Engineer: Which surface of the target, a YokE-like PH domain-containing protein, does this antibody Fv cover?

Analyst: It covers several strands, nearby loops and a short helical stretch, mixing hydrophobic and charged side chains. All structures and binding effects here are model predictions, and experiments might show otherwise.

Engineer: The target sequence is: MNPILTAAKQLLHKEEKILSTLKCSLTGYTITHKVPYPGMLLATNQRLLFFSQYKNTFIAEFDYEKILSIETKRRIFDKKIIFYYEDEYITLGYITSSNVEAFIDLLQRNSKTSTGL

The starting binder, numbered sequentially along each chain, is: VH: EVQLVESGGGLVQPDGSLRLSCAVSGYLSSNYISINWIRQTPGKGLEWVASVTRNGMKVYNPSVKGRITISRDGSKNTFYLQMNSLRAEDTAVYYCAKLDKGGGTLYFSVWGQGTLVTVSS VL: DIQLTQSPSSLSASVGDRVTITCRASKSLIYDGKNYLNWYQQKPGRAPKLLIYAASTLQSGVPSRFSGSGSGTHFTLTISSLQPEDFATYYCQQTDAMAYTFGQGTKVEIK

Predicted structure:
């Protein structure tokens, strides 16, 4: 069993469910010094959680309502999701999951951003 | 000059709840990164518990996620640590500390005086 | 999960002595040419106080008898001439990776 999913199930609130997961690396100025941290991003019906992969050295929580915009960059060898969280861009790179488009749609529906608009 | 003052500690029963506060006074300069909770148990030393960044991102030590939440009062410079389902192992002095960036690295520049939490049977 | 191991766990020294405390990290603390290793002093009943950041940079207001050195995985805090007010526990601490971690501490006793 995936250790991150086991840990995540123990931390969910009542009636909180994991809707989608994304294996990626997270970069953010305030917590990662612009160094990508590999891990898993979990979108729940209540919040966005990131679990770092190396023995879950940290868990980051994002409020959907603080995501002000979402953009994607597609390159031959690299797909990126970039979301603007209050006053900082958070980059999701090195994405190895195949559900990128479905995950983006979910983020747009759960955040302040318009779906496809 | 920045000052941090913790409050809300005390004696609590196992499985109980307690909310700690960290009141921040003074100017938070551009070097400010986050307010952090760090606890110190007798004989075990210092353990980082959680952070809230200047932009409101919440980050947790995995050992405490699920029972502990960190937050900020949006209208005040007050930071909270909500502790639920408390256990004997949560007995500690709890400090809040300001993480700064300077000289290209990160450090805890200012600490509060600490507040004692005791979980007794 | 970067482990920091301090040596010794405790020591006794006289006023005027040179005191050396070491900190060993389980992984290199270098990022972008900088060492993410800090030192703190804690006196009984009081909060930790920052002494040194970036391995060797002395915090403002800290006496010049304190110095830090080392790089990567091995670091040293030196007190060049121990004073009565230096009775305390000293902690190394890393900010290279979350979770941030501390050494177990070194207690310095003055006789």
């Amino acid at each position: 069993m995936n250790p991150i999913l086991t840990a995540a199930k123990q931390l969910l609130h009542k009636e909180e469910k994991i809707l989608s997961t994304l294996k990626c690396s997270l970069t953010g100025y305030t917590i990662t010094h612009k160094v990508p941290y590999p891990g898993m991003l979990l979108a729940t019906n209540q919040r966005l959680l990131f679990f770092s992969q190396y023995k879950n050295t940290f868990i980051a929580e994002f409020d959907y309502e603080k995501i002000l915009s979402i953009e994607t960059k597609r390159r031959i060898f690299d797909k990126k999701i970039i979301f603007y969280y209050e006053d900082e861009y958070i980059t999701l790179g090195y994405i190895t999951s195949s559900n990128v488009e479905a995950f983006i749609d979910l983020l747009q529906r759960n955040s302040k951003t318009s779906t496809g608009l | 000059e920045v000052q941090l003052v913790e409050s809300g500690g005390g004696l609590v029963q196992p499985d109980g709840s307690l909310r700690l506060s960290c009141a921040v006074s003074g100017y938070l300069s551009s070097n400010y990164i986050s307010i952090n909770w760090i606890r110190q148990t007798p004989g075990k030393g210092l353990e980082w518990v959680a952070s809230v960044t200047r932009n409101g991102m919440k980050v947790y030590n995995p050992s405490v996620k699920g029972r502990i939440t960190i937050s900020r009062d949006g209208s005040k410079n007050t930071f909270y640590l909500q502790m639920n389902s408390l256990r004997a192992e949560d007995t500690a002095v709890y400090y809040c500390a300001k993480l700064d960036k300077g000289g290209g690295t990160l450090y805890f520049s200012v600490w509060g005086q600490g507040t004692l939490v005791t979980v007794s049977s | 999960d970067i482990q920091l191991t301090q040596s010794p766990s405790s020591l006794s020294a006289s006023v005027g002595d040179r005191v050396t405390i070491t900190c060993r990290a389980s992984k290199s603390l270098i990022y972008d040419g900088k060492n993410y290793l800090n030192w703190y002093q804690q006196k009984p009943g009081r909060a930790p106080k920052l002494l040194i950041y970036a391995a060797s940079t002395l915090q403002s207001g800290v006496p010049s008898r304190f110095s830090g050195s080392g790089s990567g995985t091995h670091f040293t805090l030196t007190i060049s001439s121990l004073q009565p007010e230096d009775f305390a526990t000293y902690y190394c601490q890393q900010t290279d990776a979350m979770a941030y971690t501390f050494g177990q501490g070194t207690k310095v006793e003055i006789k």

The first design combines VH V59W and K101N. Val59 packs against target Ile31 and Phe58, and Lys101 against target Tyr29. Agree or disagree: this is a better binder than the start?

Analyst: Disagree; predicted binding is far worse, and no reliable pose emerges. Tryptophan may be too bulky there, though losing the lysine could also matter.

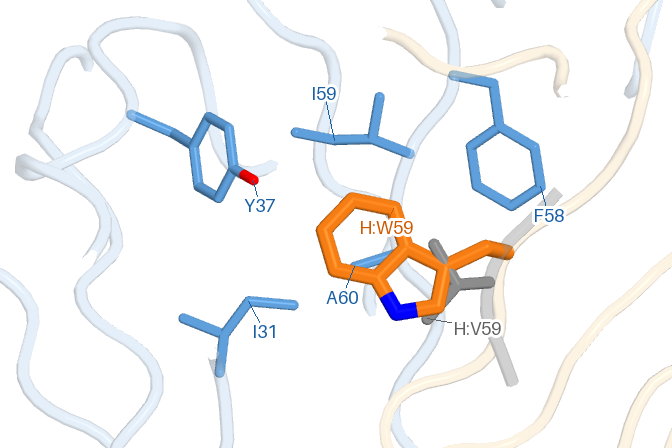
VH V59W near target Ile31, Phe58 and Ile59, with the old side chain gray, the new one orange and target residues blue. These views use one predicted model apiece and draw its polar contacts as dashes; the text counts only contacts that most of the models share.

Engineer: VL Tyr36 rests on target His33, and VL Ala97 grazes target Tyr37. In which direction do Y36L and A97G push binding?

Analyst: Upward, in the prediction, making this the current lead. Leu36 has no steady contact, and Gly97 only brushes target Tyr37 and Asn56. VL Ala99 trades a backbone hydrogen bond with target Thr57 for packing on Asn56. These contacts don't explain the gain.

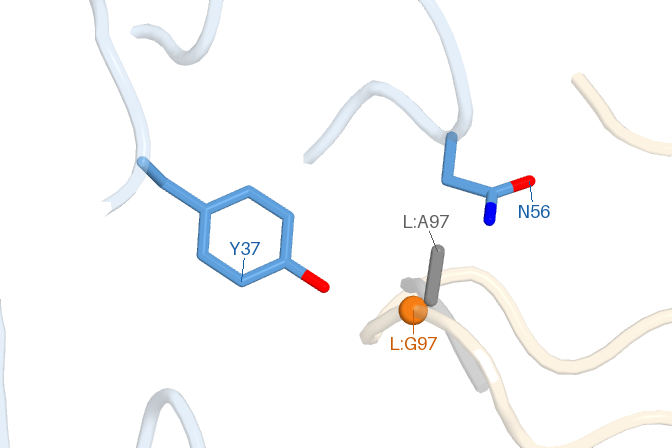
VL A97G beside target Tyr37 and Asn56.

Engineer: Evaluate VL D96E with M98E. Asp96 has a backbone hydrogen bond to target Asn56, while Met98 packs on target Ile31 and Phe58.

Analyst: Predicted affinity decreases. Glu96 forms a salt bridge with target Lys34, and Glu98 hydrogen-bonds to target Tyr37 but leaves Ile31. Placing a charge against the hydrophobic patch may cost more than those bonds repay.

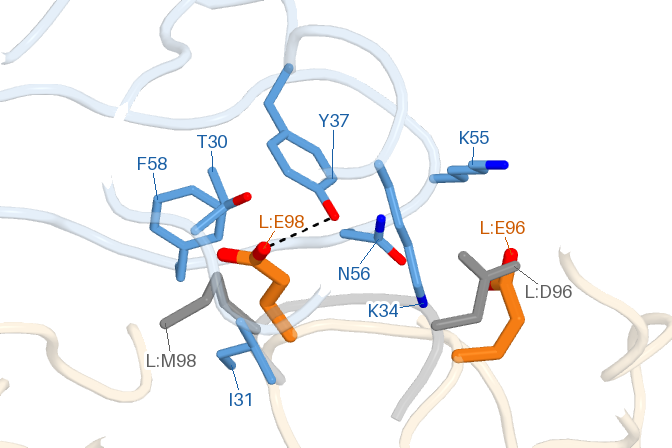
VL D96E and M98E among target Ile31, Lys34, Tyr37, Asn56 and Phe58.

Engineer: VH Gly56 lightly touches target Lys66 and Tyr85, and VL Ala99 packs on target Asn56. Would VH G56H with VL A99L be preferred over the current lead?

Analyst: No, the lead is predicted to bind far better. The pose changes, with His56 on target Tyr85 and Leu99 lacking a steady partner. Either larger side chain might be hard to fit in the earlier arrangement.

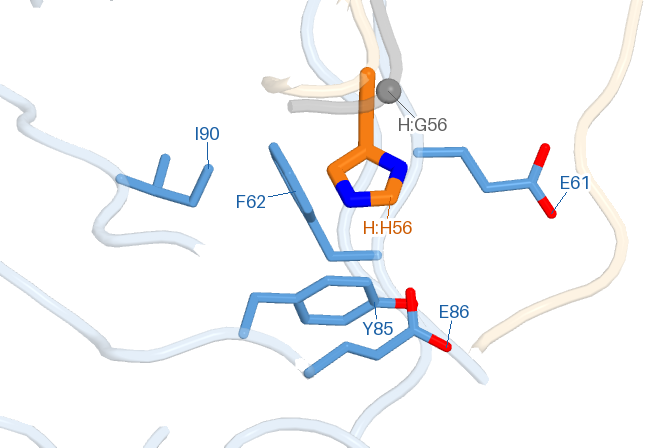
VH G56H near target Phe62, Tyr85 and Glu86, with the earlier binder superimposed.

Engineer: How does VH Y60V with VL D96L stack up? Tyr60 pairs backbones with target Ile59, and Asp96 has its bond to target Asn56.

Analyst: Behind the current lead, as modelled. Val60 keeps the pairing and adds packing on Ile59, while Leu96 gives up Asn56 and merely skims target Val35 and Tyr37. The start of VL also loses hydrogen bonds to target Asn56 and Thr57, but the cause is unclear.

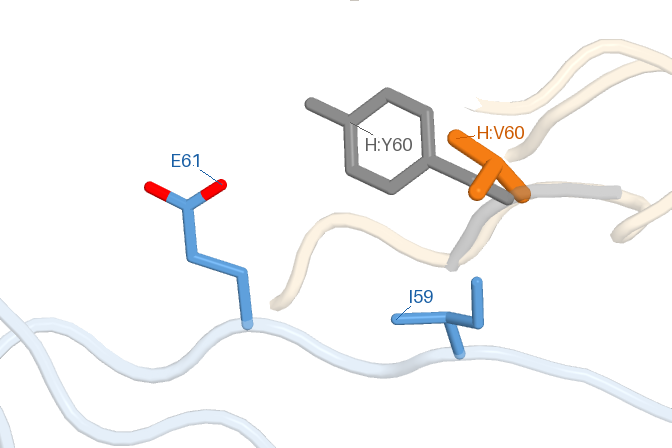
VH Y60V beside target Ile59 and Glu61.

Engineer: VH Asn55 hydrogen-bonds to target Glu88, and VL Asp96 still holds target Asn56. My claim is that VH N55S with VL D96Y beats the current lead. Do you agree?

Analyst: Yes, it is predicted to bind better and becomes the lead. Ser55 keeps the Glu88 bond. Tyr96 packs on target Val35 and makes a backbone hydrogen bond to target Tyr37, while VL Tyr31 gains a hold on target Lys34. The aromatic ring may suit this loop, though serine could share the credit.

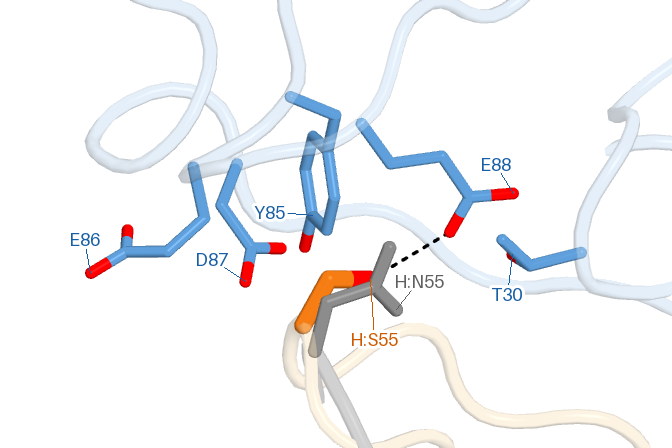
VH N55S near target Glu86, Asp87 and Glu88.

Engineer: VL Thr95 just reaches target His33, and VL Ala99 has packing and a backbone hydrogen bond with target Asn56. Which way do T95Y and A99N move binding?

Analyst: Downward, by prediction. Tyr95 finds no stable partner, Asn99 only grazes target Thr57, and neighboring VL Met98 also loses its bond to Asn56. The larger residues may unsettle CDR-L3.

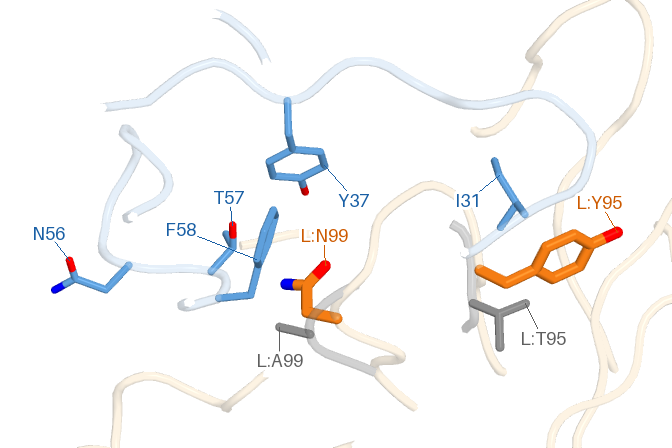
VL T95Y and A99N near target Tyr37, Asn56, Thr57 and Phe58.

Engineer: What do VH K58N and VL T95N do to affinity? Lys58 pairs backbones with target Glu61, and Thr95 brushes target His33.

Analyst: Computed affinity falls. Asn58 keeps the pairing and adds a hydrogen bond to Glu61, but VH Lys65 loses its salt bridge there, and Asn95 makes no lasting contact. That acidic residue may prefer positive neighbors.

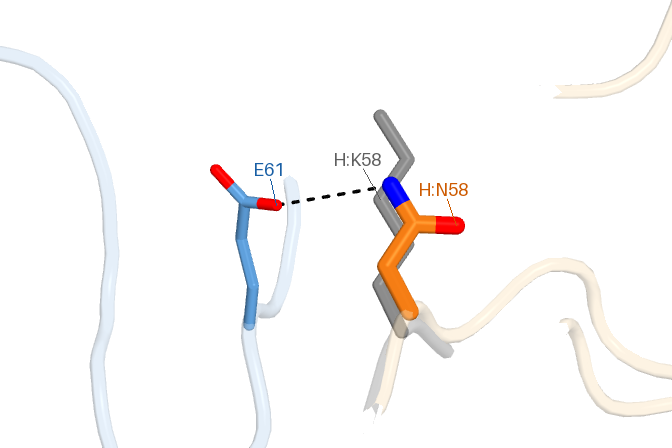
VH K58N beside target Glu61.

Engineer: VH Met57 packs on target Phe62, and VH Gly104 barely reaches target His33. Would you choose M57V with G104D over the current lead?

Analyst: Yes, it binds better in the model and takes the lead. Val57 packs on target Ile31, Phe62 and Tyr85. Asp104 makes a backbone hydrogen bond to His33 and a salt bridge with target Lys34. Compact hydrophobic packing and charge pairing could both contribute.

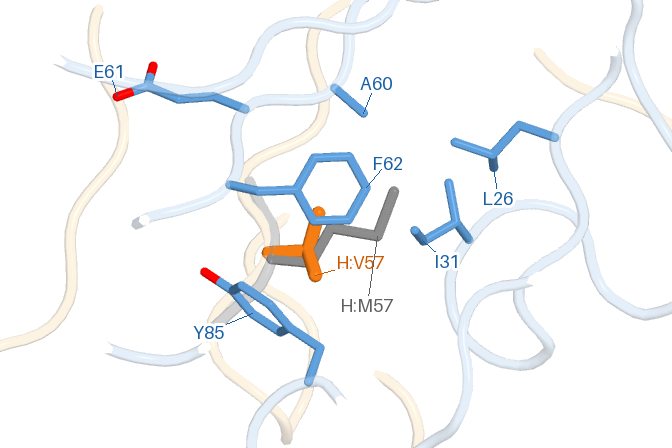
VH M57V among target Ile31, Phe62 and Tyr85.

Engineer: VL Ala99 now grazes target Thr57, and VL Tyr100 grazes target Ile31. Where does A99M with Y100F stand against the current lead?

Analyst: Behind it in predicted binding. Met99 packs on Thr57 and Phe100 on target His33, but VH Val59 loses Ile31 and VL Tyr31 loses target Lys34. The new contacts may displace more useful ones.

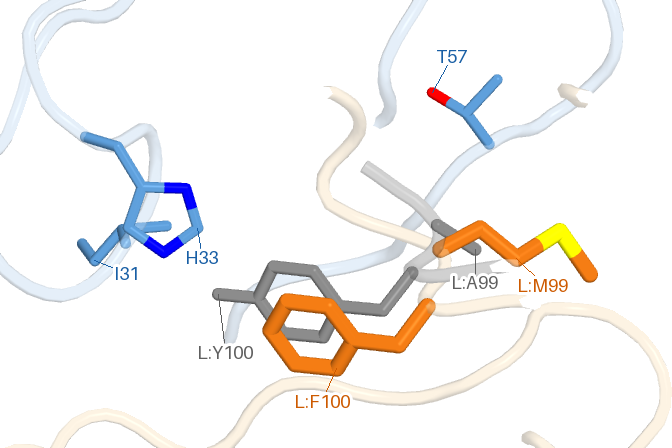
VL A99M and Y100F near target Ile31, His33 and Thr57.

Engineer: VH Ser55 bonds to target Glu88, and VH Val57 sits on target Ile31, Phe62 and Tyr85. Agree or disagree: restoring the original residues with S55N and V57M improves binding?

Analyst: Disagree; predicted binding is worse. Asn55 additionally reaches target Glu86 and Asp87, and Met57 target Ile90, yet VH Asp104 loses its bond to target His33. The smaller pair may seat the binder better overall, though their effects aren't separated.

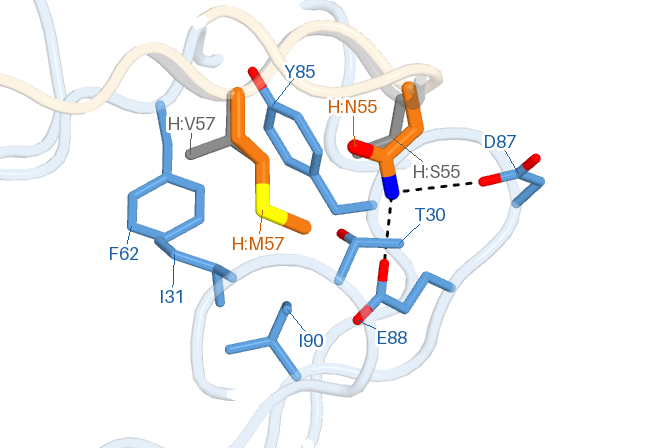
VH S55N and V57M near target Ile31, Phe62, Tyr85, Asp87, Glu88 and Ile90.

Engineer: VH Ile33 packs on target Tyr29 and Thr30, while VL Ala99 skims target Thr57. Where do VH I33K and VL A99K push binding?

Analyst: Down, according to the model. Lys33 keeps only Tyr29, Lys99 still hardly touches Thr57, and VH Asp104 loses its salt bridge to target Lys34. Neither lysine finds an acidic target partner, which may explain the drop.

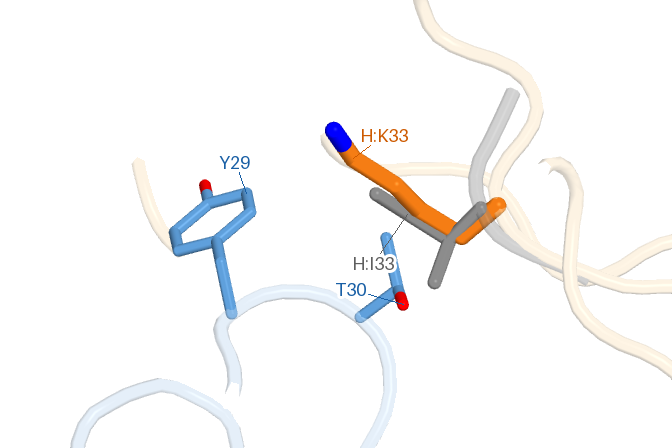
VH I33K beside target Tyr29 and Thr30.

Engineer: Evaluate VH R54K with G56S. Arg54 packs on target Thr30, and Gly56 brushes target Lys66 and Tyr85.

Analyst: There is no discernible effect on predicted affinity, so the current lead stays. Lys54 keeps Thr30, and Ser56 packs on target Lys66 and Glu86. VL Asp32 loses a salt bridge with target Lys34, so gains and losses may cancel.

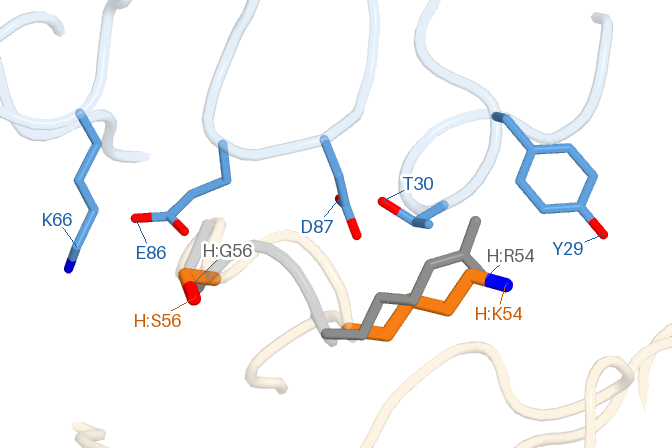
VH R54K and G56S near target Thr30, Lys66 and Glu86.

Engineer: VH Thr105 has no steady target contact, and VL Gly97 lightly touches target Tyr37. Would VH T105Q with VL G97L be preferred?

Analyst: No; neither it nor the current lead is predicted to bind better, so the lead stands. Gln105 also lacks a partner. Leu97 packs on target Val35 and Tyr37, perhaps offset by the loss of VL Asp32's salt bridge.

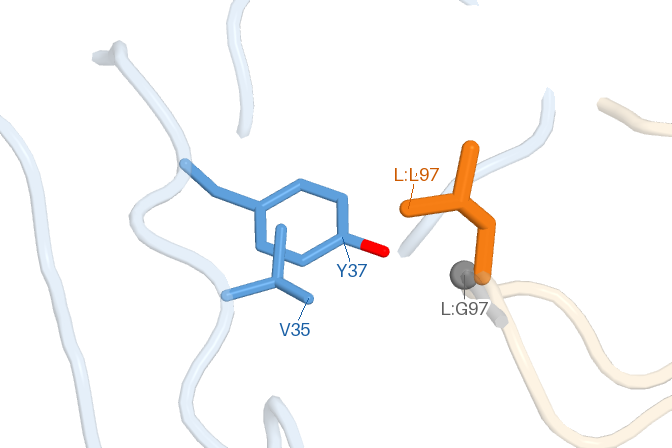
VL G97L beside target Val35 and Tyr37.

Engineer: Which design is best overall?

Analyst: The one carrying VH N55S, M57V and G104D with VL Y36L, D96Y and A97G. It is predicted to bind far better than the start, with a confidently modelled interface.

Its sequence is: VH: EVQLVESGGGLVQPDGSLRLSCAVSGYLSSNYISINWIRQTPGKGLEWVASVTRSGVKVYNPSVKGRITISRDGSKNTFYLQMNSLRAEDTAVYYCAKLDKGGDTLYFSVWGQGTLVTVSS VL: DIQLTQSPSSLSASVGDRVTITCRASKSLIYDGKNLLNWYQQKPGRAPKLLIYAASTLQSGVPSRFSGSGSGTHFTLTISSLQPEDFATYYCQQTYGMAYTFGQGTKVEIK

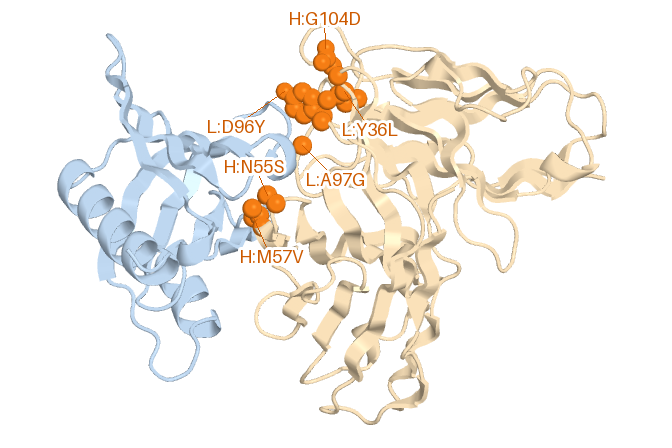
The final complex, with the target pale blue, the binder pale orange and side chains that differ from the start as orange spheres.

Engineer: What does this target want from a binder?

Analyst: The predictions favor backbone pairing of VH Lys58 and Tyr60 with target Glu61 and Ile59, with VH Lys65 supplying positive charge to Glu61. They favor modest hydrophobic side chains, VH Val57 and Val59 and VL Met98, over target Ile31, Phe58, Phe62 and Tyr85, plus VH Ile33 on target Tyr29 and Thr30. Small, polar VH Ser55 suits target Glu88. The target loop from His33 to Val35 takes acidic VH Asp104 and tyrosines at VL 31 and 96.

Replacements came in pairs, so individual blame is uncertain. Still, the predictions argue against bulky rings at VH 56 and 59, charge at VH 33 or VL 98, replacing VL Thr95 and enlarging VL Ala99. They also disfavor adding contacts at the expense of those already holding the interface.